# Fitting a minibinder to a Brevibacillus chemotaxis protein

The site on this chemotaxis protein from Brevibacillus is a long, mostly helical surface, where greasy patches alternate with charged side chains and small residues that leave hollows. A binder has to cover the nonpolar parts without crowding them or stranding a charge. Our 66-residue minibinder does so mainly with its second helix. All structures and outcomes here are computed, so every verdict on binding is a prediction drawn from a modeled interface.

Target: MNPIYFAYAQAVAKIGGAIRETANKYGEISSCKPETIDDIRAMKEGYQQLLKEFKSQKAELNSITAPGIVENEHAQLVNIFSEYIQATQSLINSLDIDNLKADTTMFEGGLEKQRLASAKIVAITKVMAEKLSK

Starting binder: MSRELIRRLARMPRSDLTPEELRELEQFERAEREFISLVGGHYDSLSDRQDEALDLFSNFNRQVLR

Structure prediction before any mutation:
């Protein structure tokens, strides 16, 4: 393995691990069934904190200098993760607790965008791994 | 009608409320229950969607090794 490729792959995987830990916290919040308005407020606040974590992880990912062989794919990965963050923001924004409203169109749109971004992450990381292993 | 007024009404015995106050309180309680049910119904399904993508991302160095 080229030492530069190995160091890059480790840096990307480390950030991916942090993102997975943030997503696990997201899943924990989502698995709790709210019984009160205060429960819903706590859920939204938790999601907002996790969104800040995702934004920090995007910035860290963007700061990595990718090897030339995957330079374009790395830029695409940063953009795809940005799409994932925007989708997460839409889910959070769908809740208007003060008016007891949830925008189901915005919510369902955010979920679909998360799903699409996730599929793109799978595809782009496979391409990158193939290039780096050659 | 203010949220402060609704909270005050919710703390009173219902026998102490005027018919109009009781009606306002019941409308708010119904809206609150409907909102909680809506959120619970939508947010129950979020937890499983990212696992595969993030698993590949977090194990990217293993995907590169041969």
């Amino acid at each position: 393995m080229n030492p530069i490729y190995f160091a890059y792959a480790q840096a990307v995987a480390k950030i991916g691990g942090a993102i997975r830990e943030t997503a696990n916290k997201y899943g924990e919040i989502s698995s709790c069934k709210p019984e009160t308005i205060d429960d819903i407020r706590a859920m939204k606040e938790g999601y907002q904190q996790l969104l800040k974590e995702f934004k920090s992880q995007k910035a860290e990912l963007n700061s990595i200098t990718a090897p030339g062989i995957v330079e374009n794919e790395h830029a695409q990965l940063v953009n795809i993760f940005s799409e994932y963050i925007q989708a997460t923001q839409s889910l959070i924004n769908s809740l208007d607790i003060d008016n007891l409203k949830a925008d189901t169109t915005m919510f369902e749109g955010g979920l679909e965008k998360q799903r699409l971004a996730s599929a793109k992450i799978v595809a782009i990381t496979k391409v990158m791994a193939e290039k780096l292993s050659k | 009608m203010s949220r402060e007024l609704i909270r005050r009404l919710a703390r009173m015995p219902r026998s102490d409320l005027t018919p109009e106050e009781l009606r306002e309180l019941e409308q708010f309680e119904r809206a609150e229950r409907e909102f909680i049910s809506l959120v619970g119904g939508h947010y129950d399904s979020l937890s499983d969607r990212q696992d595969e993508a993030l698993d590949l991302f977090s194990n990217f160095n293993r995907q590169v090794l041969r």

Mutations are always in the binder. Each candidate is built on and compared with the reference, the best design so far.

## Leu54Phe/Phe60Tyr

Leu54 rests on target Ile19 and Arg20, while Phe60 lies among target Ala9, Val12, Ala13, Thr125, Met128, Ala129 and Leu132. Computed binding hardly moves, and the reference stays. Phe54 also reaches target Ala23 and Tyr84, and Tyr60 keeps the ring's contacts while hydrogen bonding to the Ala129 backbone. Both places seem to tolerate the extra bulk.

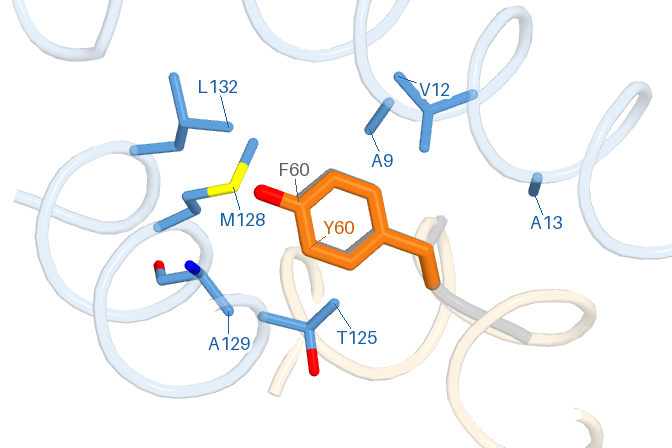
Phe60Tyr among target Ala9, Val12, Met128 and Ala129, with the old side chain gray, the new one orange and target residues blue. The close-ups each come from a single predicted structure, whose polar contacts are dashed; the description keeps to bonds found in a majority of the models.

## Leu38Arg/Leu56Phe

Leu38 touches target Ala102, and Leu56 touches target Val122. The candidate scores level with the reference and is set aside. Arg38 still meets Ala102, and Phe56 adds target Lys126, so the original packing survives with little added.

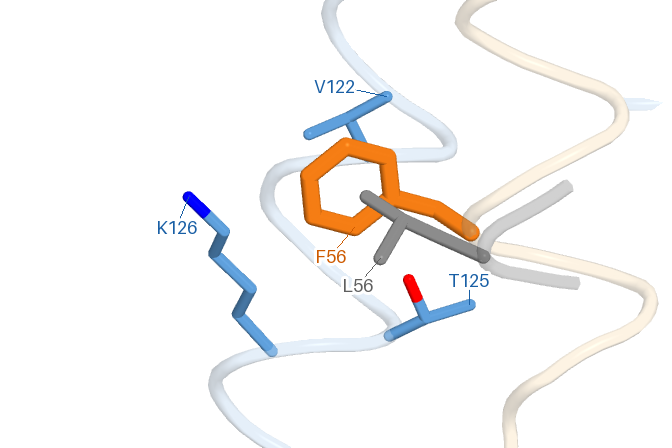
Leu56Phe beside target Val122, Thr125 and Lys126.

## Tyr43Phe/Ser58Ala

Tyr43 lies against target Met43, Tyr47, Leu95 and Phe107, hydrogen bonding to Ser94 and the Leu91 backbone. Ser58 only grazes target Ala13, Gly16 and Gly17. The pair is predicted to boost binding and becomes the reference.

Phe43 gives up the hydrogen bonds and Phe107 but keeps its other neighbors, while Ala58 meets target Arg20. The hydroxyl's bonds may not have repaid the cost of burying it, though alanine's preference for helices could also contribute.

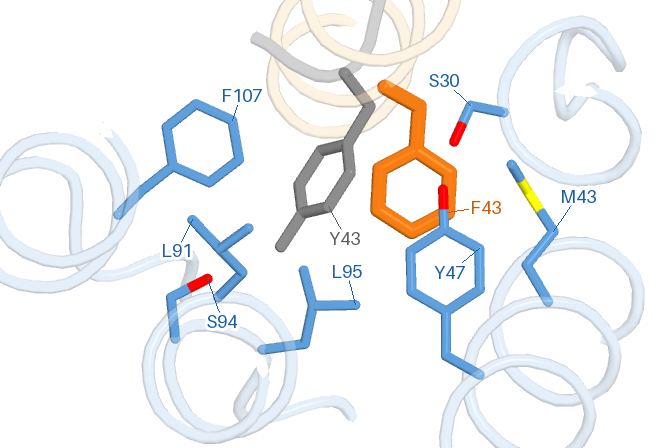
Tyr43Phe near target Met43, Tyr47, Leu91, Ser94 and Leu95.

## Phe35Leu/Ala58Glu

Phe35 spreads over target Ile37, Ile40, Ile97, Leu100, Lys101 and Ala102, and Ala58 touches target Arg20. Computed binding goes up, and both mutations are carried forward.

Leu35 keeps Ile37, Ile97 and Leu100, while Glu58 finds no steady partner. The binder shifts, bringing its Ala31 onto target Leu100, Leu38 onto target Thr104 and Val39 onto target Pro34. The smaller side chain at 35 may let the helix settle differently.

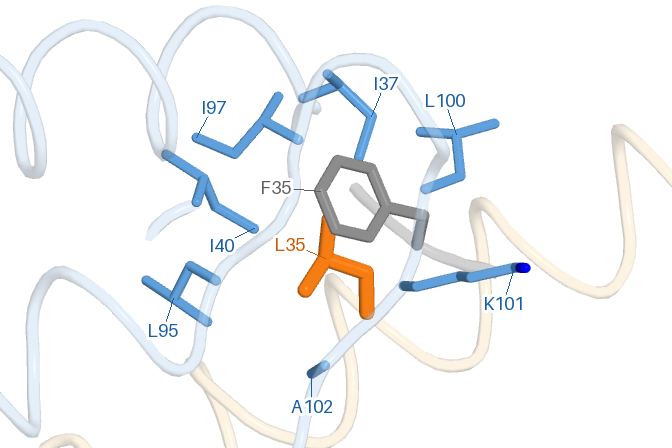
Phe35Leu among target Ile37, Ile40, Ile97 and Leu100.

## Arg3Asn/Gln50Gly

Arg3 is only just within reach of target Asp98. Gln50 hydrogen bonds to the backbone of target Ala23 and lies over Gly27. Predicted binding is essentially unchanged, so the reference stands.

Asn3 remains marginal, and Gly50 merely brushes target Ala23 and Tyr26. The salt bridge to target Arg20 passes from binder Asp55 to Glu58. The glutamine's hydrogen bond looks dispensable.

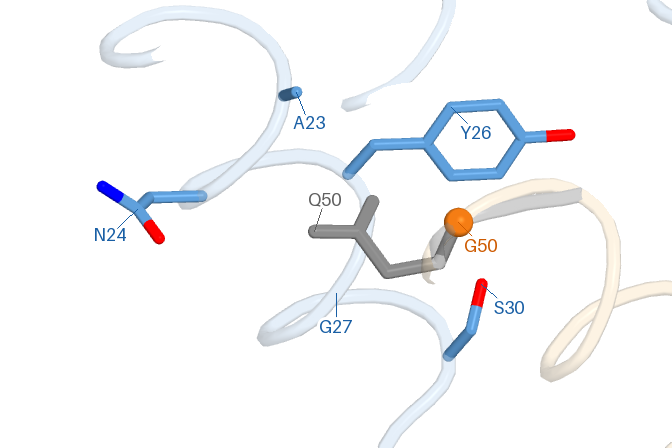
Gln50Gly facing target Ala23, Tyr26 and Gly27.

## Glu52Ser/Phe60Thr

Glu52 skims target Arg115 and Ser118, whereas Phe60 nestles among target Ala9, Val12, Thr125, Met128, Ala129 and Leu132. This candidate scores far below the reference, with no reliable docking arrangement. Threonine probably cannot fill a hollow that accepts either phenylalanine or tyrosine, although Ser52 may share the blame.

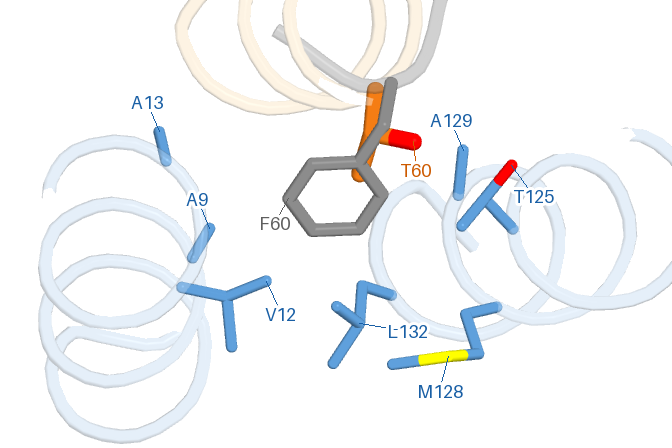
Phe60Thr with target Ala9, Val12, Met128 and Leu132.

## Leu46Trp/Glu52Trp/Phe57Ala/Asn61Phe

On the target, Leu46 touches Tyr47 and Leu111, Glu52 skims Arg115 and Ser118, and Asn61 meets Ala13. Phe57 sits among target Val12, Gly16, Ile19, Leu77 and Thr125. Computed binding drops steeply.

Both tryptophans find broad contacts, Trp46 around target Leu91 and Phe107 and Trp52 around target Phe81 and Tyr84, and Phe61 stays on Ala13. Ala57, however, retains only Gly16. Added bulk elsewhere apparently cannot make up for that emptied pocket, and may itself disturb the fit.

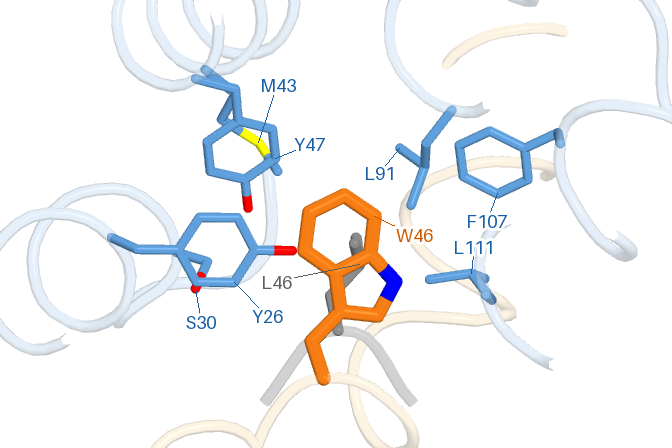
Leu46Trp among target Met43, Tyr47, Leu91, Phe107 and Leu111.

## Leu35Phe/Phe43Trp/Glu52Leu/Leu56Arg

Leu35 touches target Ile37, Ile97 and Leu100, and Phe43 now lies along target Ser30 to Lys33. Glu52 is peripheral, and Leu56 rests on target Ser118 and Ile121. Together the mutations are expected to hurt binding badly.

Phe35 regains target Ile40 and Lys101, Trp43 hydrogen bonds to target Tyr47, Leu52 grazes target Val122, and Arg56 moves to Val122 and Thr125. The contacts that binder Ala31, Leu38 and Val39 gained with the earlier shift vanish, suggesting that the larger residues undo that seating.

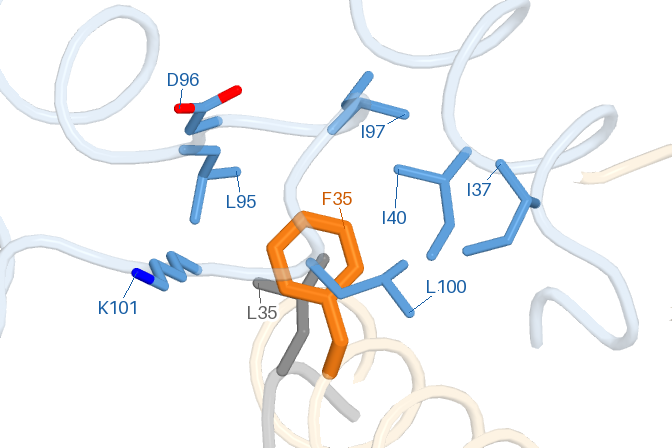
Leu35Phe against target Ile37, Ile40, Ile97, Leu100 and Lys101.

## Ala31Ile/Leu56Ser

Ala31 sits against target Leu100, and Leu56 against target Ser118 and Ile121. The candidate falls well below the reference. Ile31 keeps Leu100 and Ser56 hydrogen bonds to target Thr125, but the binder moves and its Leu35 loses Leu100. Crowding at 31 or lost nonpolar cover at 56 could each be responsible.

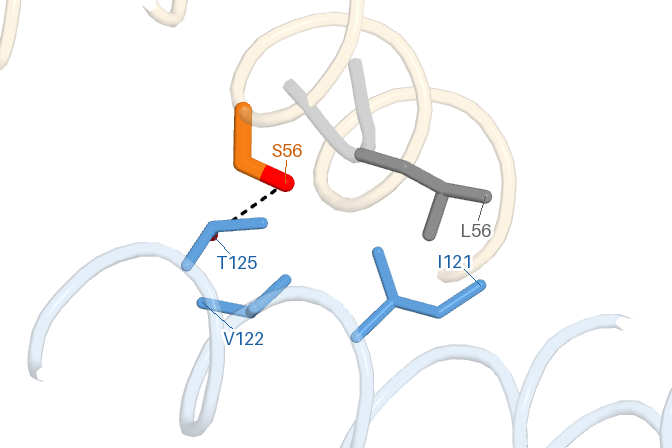
Leu56Ser near target Ile121, Val122 and Thr125, with the old binder laid onto the new pose.

## Ser45Thr/Val64Lys

Ser45 has only glancing contact with target Leu111, while Val64 covers target Met1, Ala9 and Ala129. Computed binding goes sharply down, and the model cannot place the binder with confidence. Lysine plausibly brings charge into a nonpolar spot, though the branched threonine could also strain the helix.

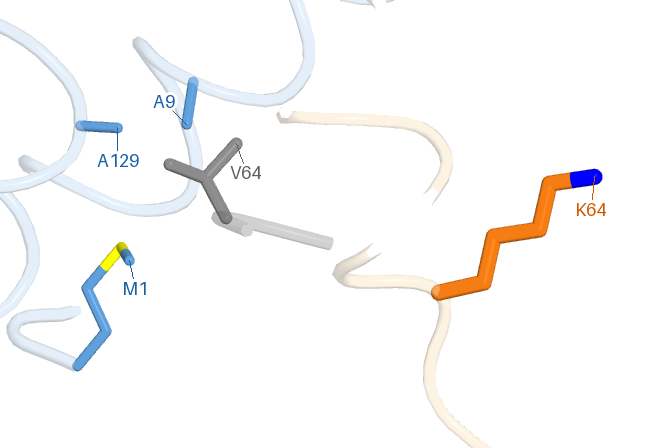
Val64Lys near target Met1, Ala9 and Ala129, with the variant laid onto the earlier design's pose.

## Glu52Met/Asn61Met

Glu52 is at the rim by target Arg115 and Ser118, and Asn61 touches target Ala13. These mutations are predicted to diminish binding greatly.

Met52 hardly reaches Ser118, and Met61 still meets only Ala13. Binder Asp55 loses its salt bridge to target Arg20, and binder Arg49 ends up near the like charge of target Arg115. Perhaps Glu52 helps offset those positive charges despite its scant direct contact.

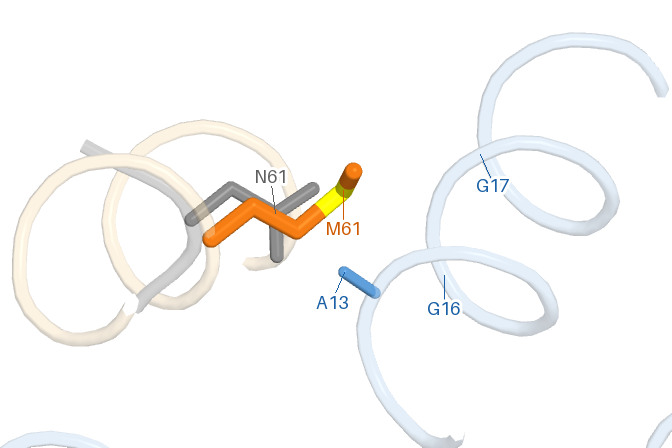
Asn61Met beside target Ala13, Gly16 and Gly17.

## Leu56Lys/Phe57Leu

Leu56 lies on target Ser118 and Ile121, next to Phe57 in its pocket of target Val12, Gly16, Ile19, Leu77 and Thr125. The result scores far below the reference. Lys56 moves to target Val122, and Leu57 touches just Leu77 and Ile121. Leucine seems too small to span the pocket, and the new charge may add to the cost.

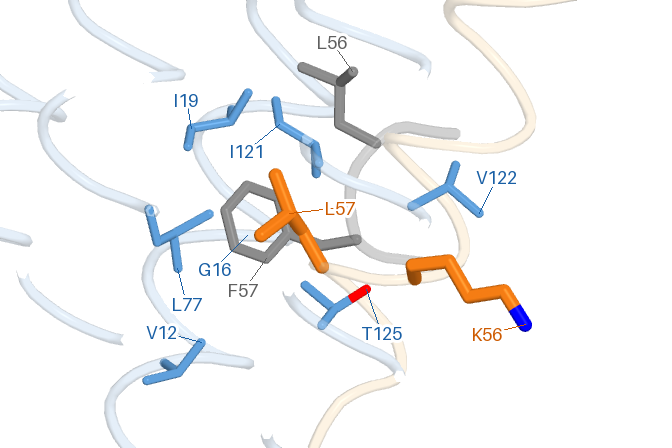
Leu56Lys/Phe57Leu with target Val12, Gly16, Ile19, Leu77, Ile121 and Val122.

## Ala31Glu/Phe57Leu

Ala31 touches target Leu100, and Phe57 reaches across from target Val12 to Thr125. Computed binding suffers a large fall, and the pose shifts.

Glu31 puts an acidic side chain against Leu100. Leu57 contacts target Leu77, Ile121 and Thr125 but again lets go of Val12, Gly16 and Ile19. That repeated loss points toward the ring, without isolating it.

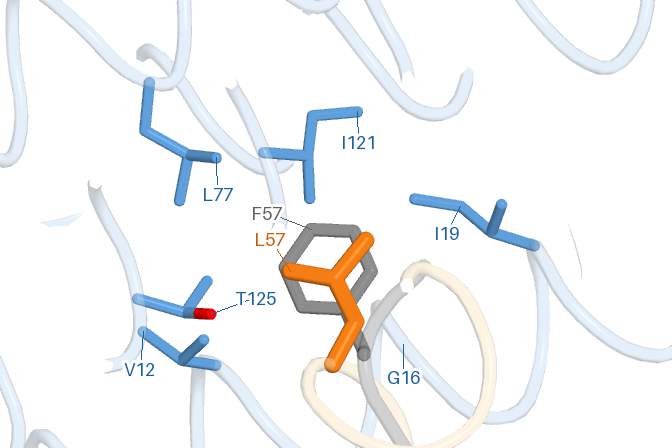
Phe57Leu among target Val12, Gly16, Ile19, Leu77 and Ile121.

## Phe43Gly/Arg49Lys/Leu54Ser/Phe57Leu

Phe43 lines target Ser30 to Lys33, and Arg49 lies on target Leu111, Gln114 and Arg115. Leu54 covers target Arg20, Ala23 and Asn24, beside the pocket holding Phe57. The set is expected to hurt binding severely, and no convincing complex emerges. Shrinking 54 and 57 together probably strips a continuous nonpolar patch, but the individual effects cannot be separated.

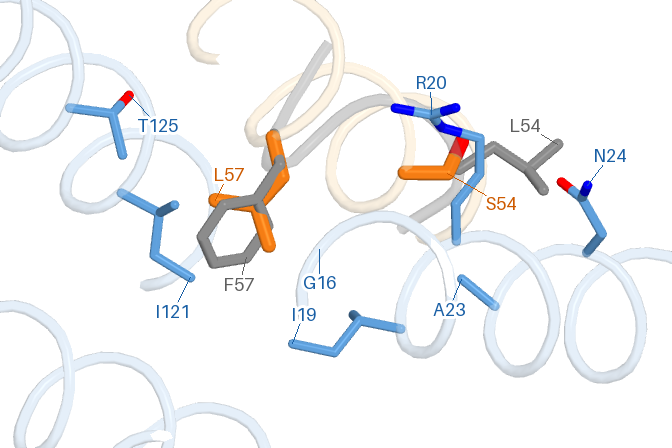
Leu54Ser/Phe57Leu near target Gly16, Ile19, Arg20, Ala23 and Asn24.

## Phe28Tyr/Leu35Ala

Both Phe28 and Leu35 touch target Leu100, and Leu35 also reaches Ile37 and Ile97. Predicted binding plunges, leaving the binder's position uncertain. Alanine is probably too short to bridge this hydrophobic cluster, so the earlier move from phenylalanine to leucine is no general argument for shrinking. The new hydroxyl at 28 may matter too.

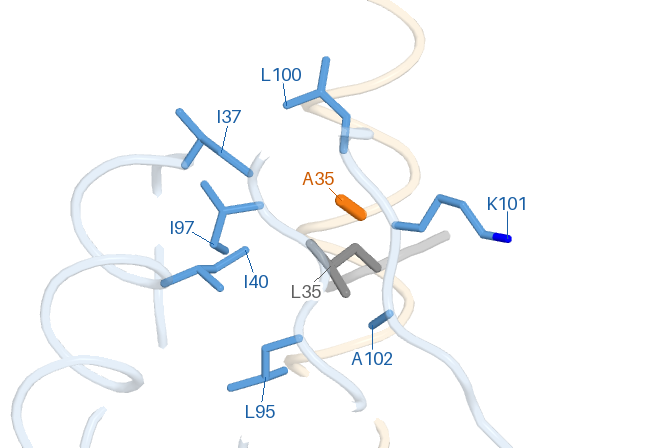
Leu35Ala facing target Ile37, Ile97 and Leu100.

## Ala31Gly/Glu32Tyr/Gln50Ile/Leu54Ala

On the target, Ala31 touches Leu100, Glu32 touches Ile37, Gln50 meets Ala23 and Gly27, and Leu54 covers Arg20, Ala23 and Asn24. The candidate scores much lower than the reference and has no dependable pose. Glycine may loosen the helix and Ala54 may leave a gap, while the bulky residues at 32 and 50 could crowd the target.

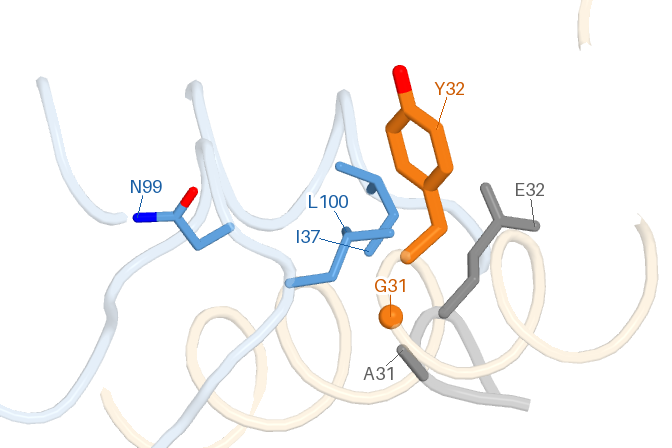
Ala31Gly/Glu32Tyr near target Ile37, Asn99 and Leu100, with the variant laid onto the earlier design's pose.

## Glu32Gln/Ser45Phe

Glu32 leans on target Ile37, and Ser45 just brushes target Leu111. Computed binding goes down heavily, again without a trustworthy placement. These modest contacts do not explain so large a loss.

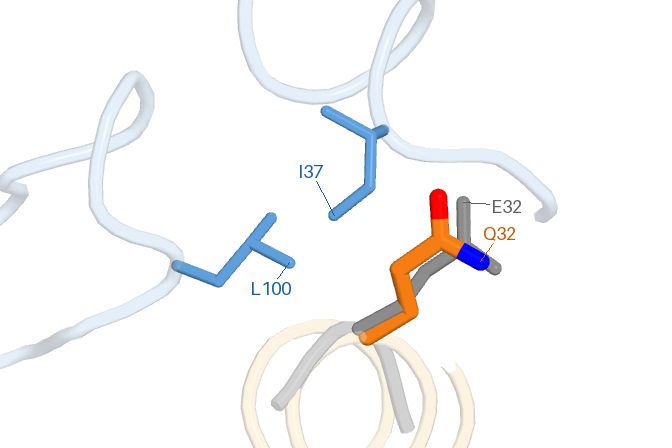
Glu32Gln beside target Ile37 and Leu100.

## Arg49Thr/Phe57Trp

Arg49 stretches over target Leu111, Gln114 and Arg115, and Phe57 fills its pocket around target Gly16. The pair is predicted to diminish binding substantially.

Thr49 keeps only Gln114. Trp57 holds target Gly16, Ile19 and Leu77 but loses Val12 and Thr125. Since smaller residues also fare poorly at 57, the pocket may be sized for phenylalanine, though the shortened side chain at 49 confounds the comparison.

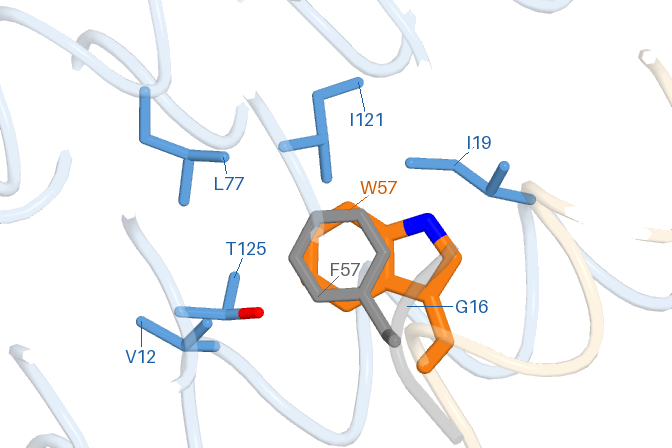
Phe57Trp among target Val12, Gly16, Ile19, Leu77 and Thr125.

## Leu38Phe/Gly40Ala/Phe43Gly/Gln50Ala

Leu38 touches target Thr104 and Phe107, and Gly40 hovers by target Lys33 and Pro34. Phe43 runs along target Ser30 to Lys33, while Gln50 meets target Ala23 and Gly27. This candidate scores above the reference and replaces it.

Phe38 adds target Ala102, Ala40 settles on Lys33 and Pro34, and Ala50 meets target Tyr26. Gly43 scarcely touches Ser30, while binder Leu46 trades target Leu111 for Leu91 and Phe107. Less bulk at 43 and 50 may let the neighbors fit more closely. Phe43Gly also appears in a poorly scoring candidate, so its value may depend on its company.

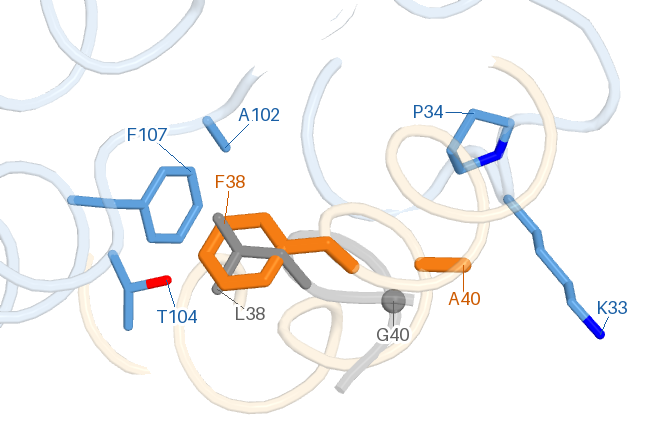
Leu38Phe/Gly40Ala against target Lys33, Pro34, Ala102, Thr104 and Phe107.

## The resulting design

That candidate is the best overall, scoring far above the start with a confidently predicted interface. Relative to the start it carries Phe35Leu/Leu38Phe/Gly40Ala/Tyr43Gly/Gln50Ala/Ser58Glu.

Final binder: MSRELIRRLARMPRSDLTPEELRELEQFERAERELISFVAGHGDSLSDRADEALDLFENFNRQVLR

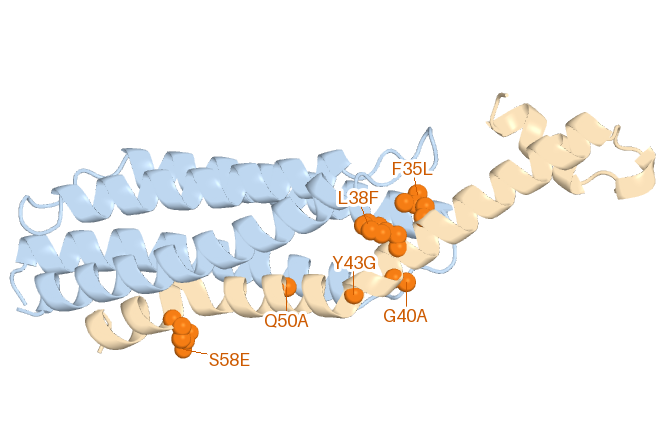
The final complex, with the target pale blue, the binder pale orange and side chains that differ from the start as orange spheres.

## What this target wants

The predictions favor a helix held by nonpolar contacts at both ends, though mutations always come in groups and single-position preferences remain inferences. At one end, the binder wants phenylalanine at 57 over target Gly16 and Ile19, and phenylalanine or tyrosine at 60 between target Ala9 and Met128. Sizable hydrophobic residues at 54 and 56, and valine at 64, complete that patch.

At the other end, binder Ala31 and Leu35 suit the cluster around target Ile37 and Leu100, with Phe38 and Leu46 on target Phe107 and Ala40 by target Pro34. Small residues at 43 and 50 fit the best design. Binder Asp55 and Glu58 pair with target Arg20, and Arg49 lays its long side chain across target Tyr26 and Leu111.

The predictions argue against resizing Phe57, trimming 35, 54 or 60 to small residues, and putting polar or charged groups at 31, 56 or 64. Binder Glu32, Ser45, Glu52 and Asn61 are also best left alone, since every candidate that alters them scores far lower despite their light contacts.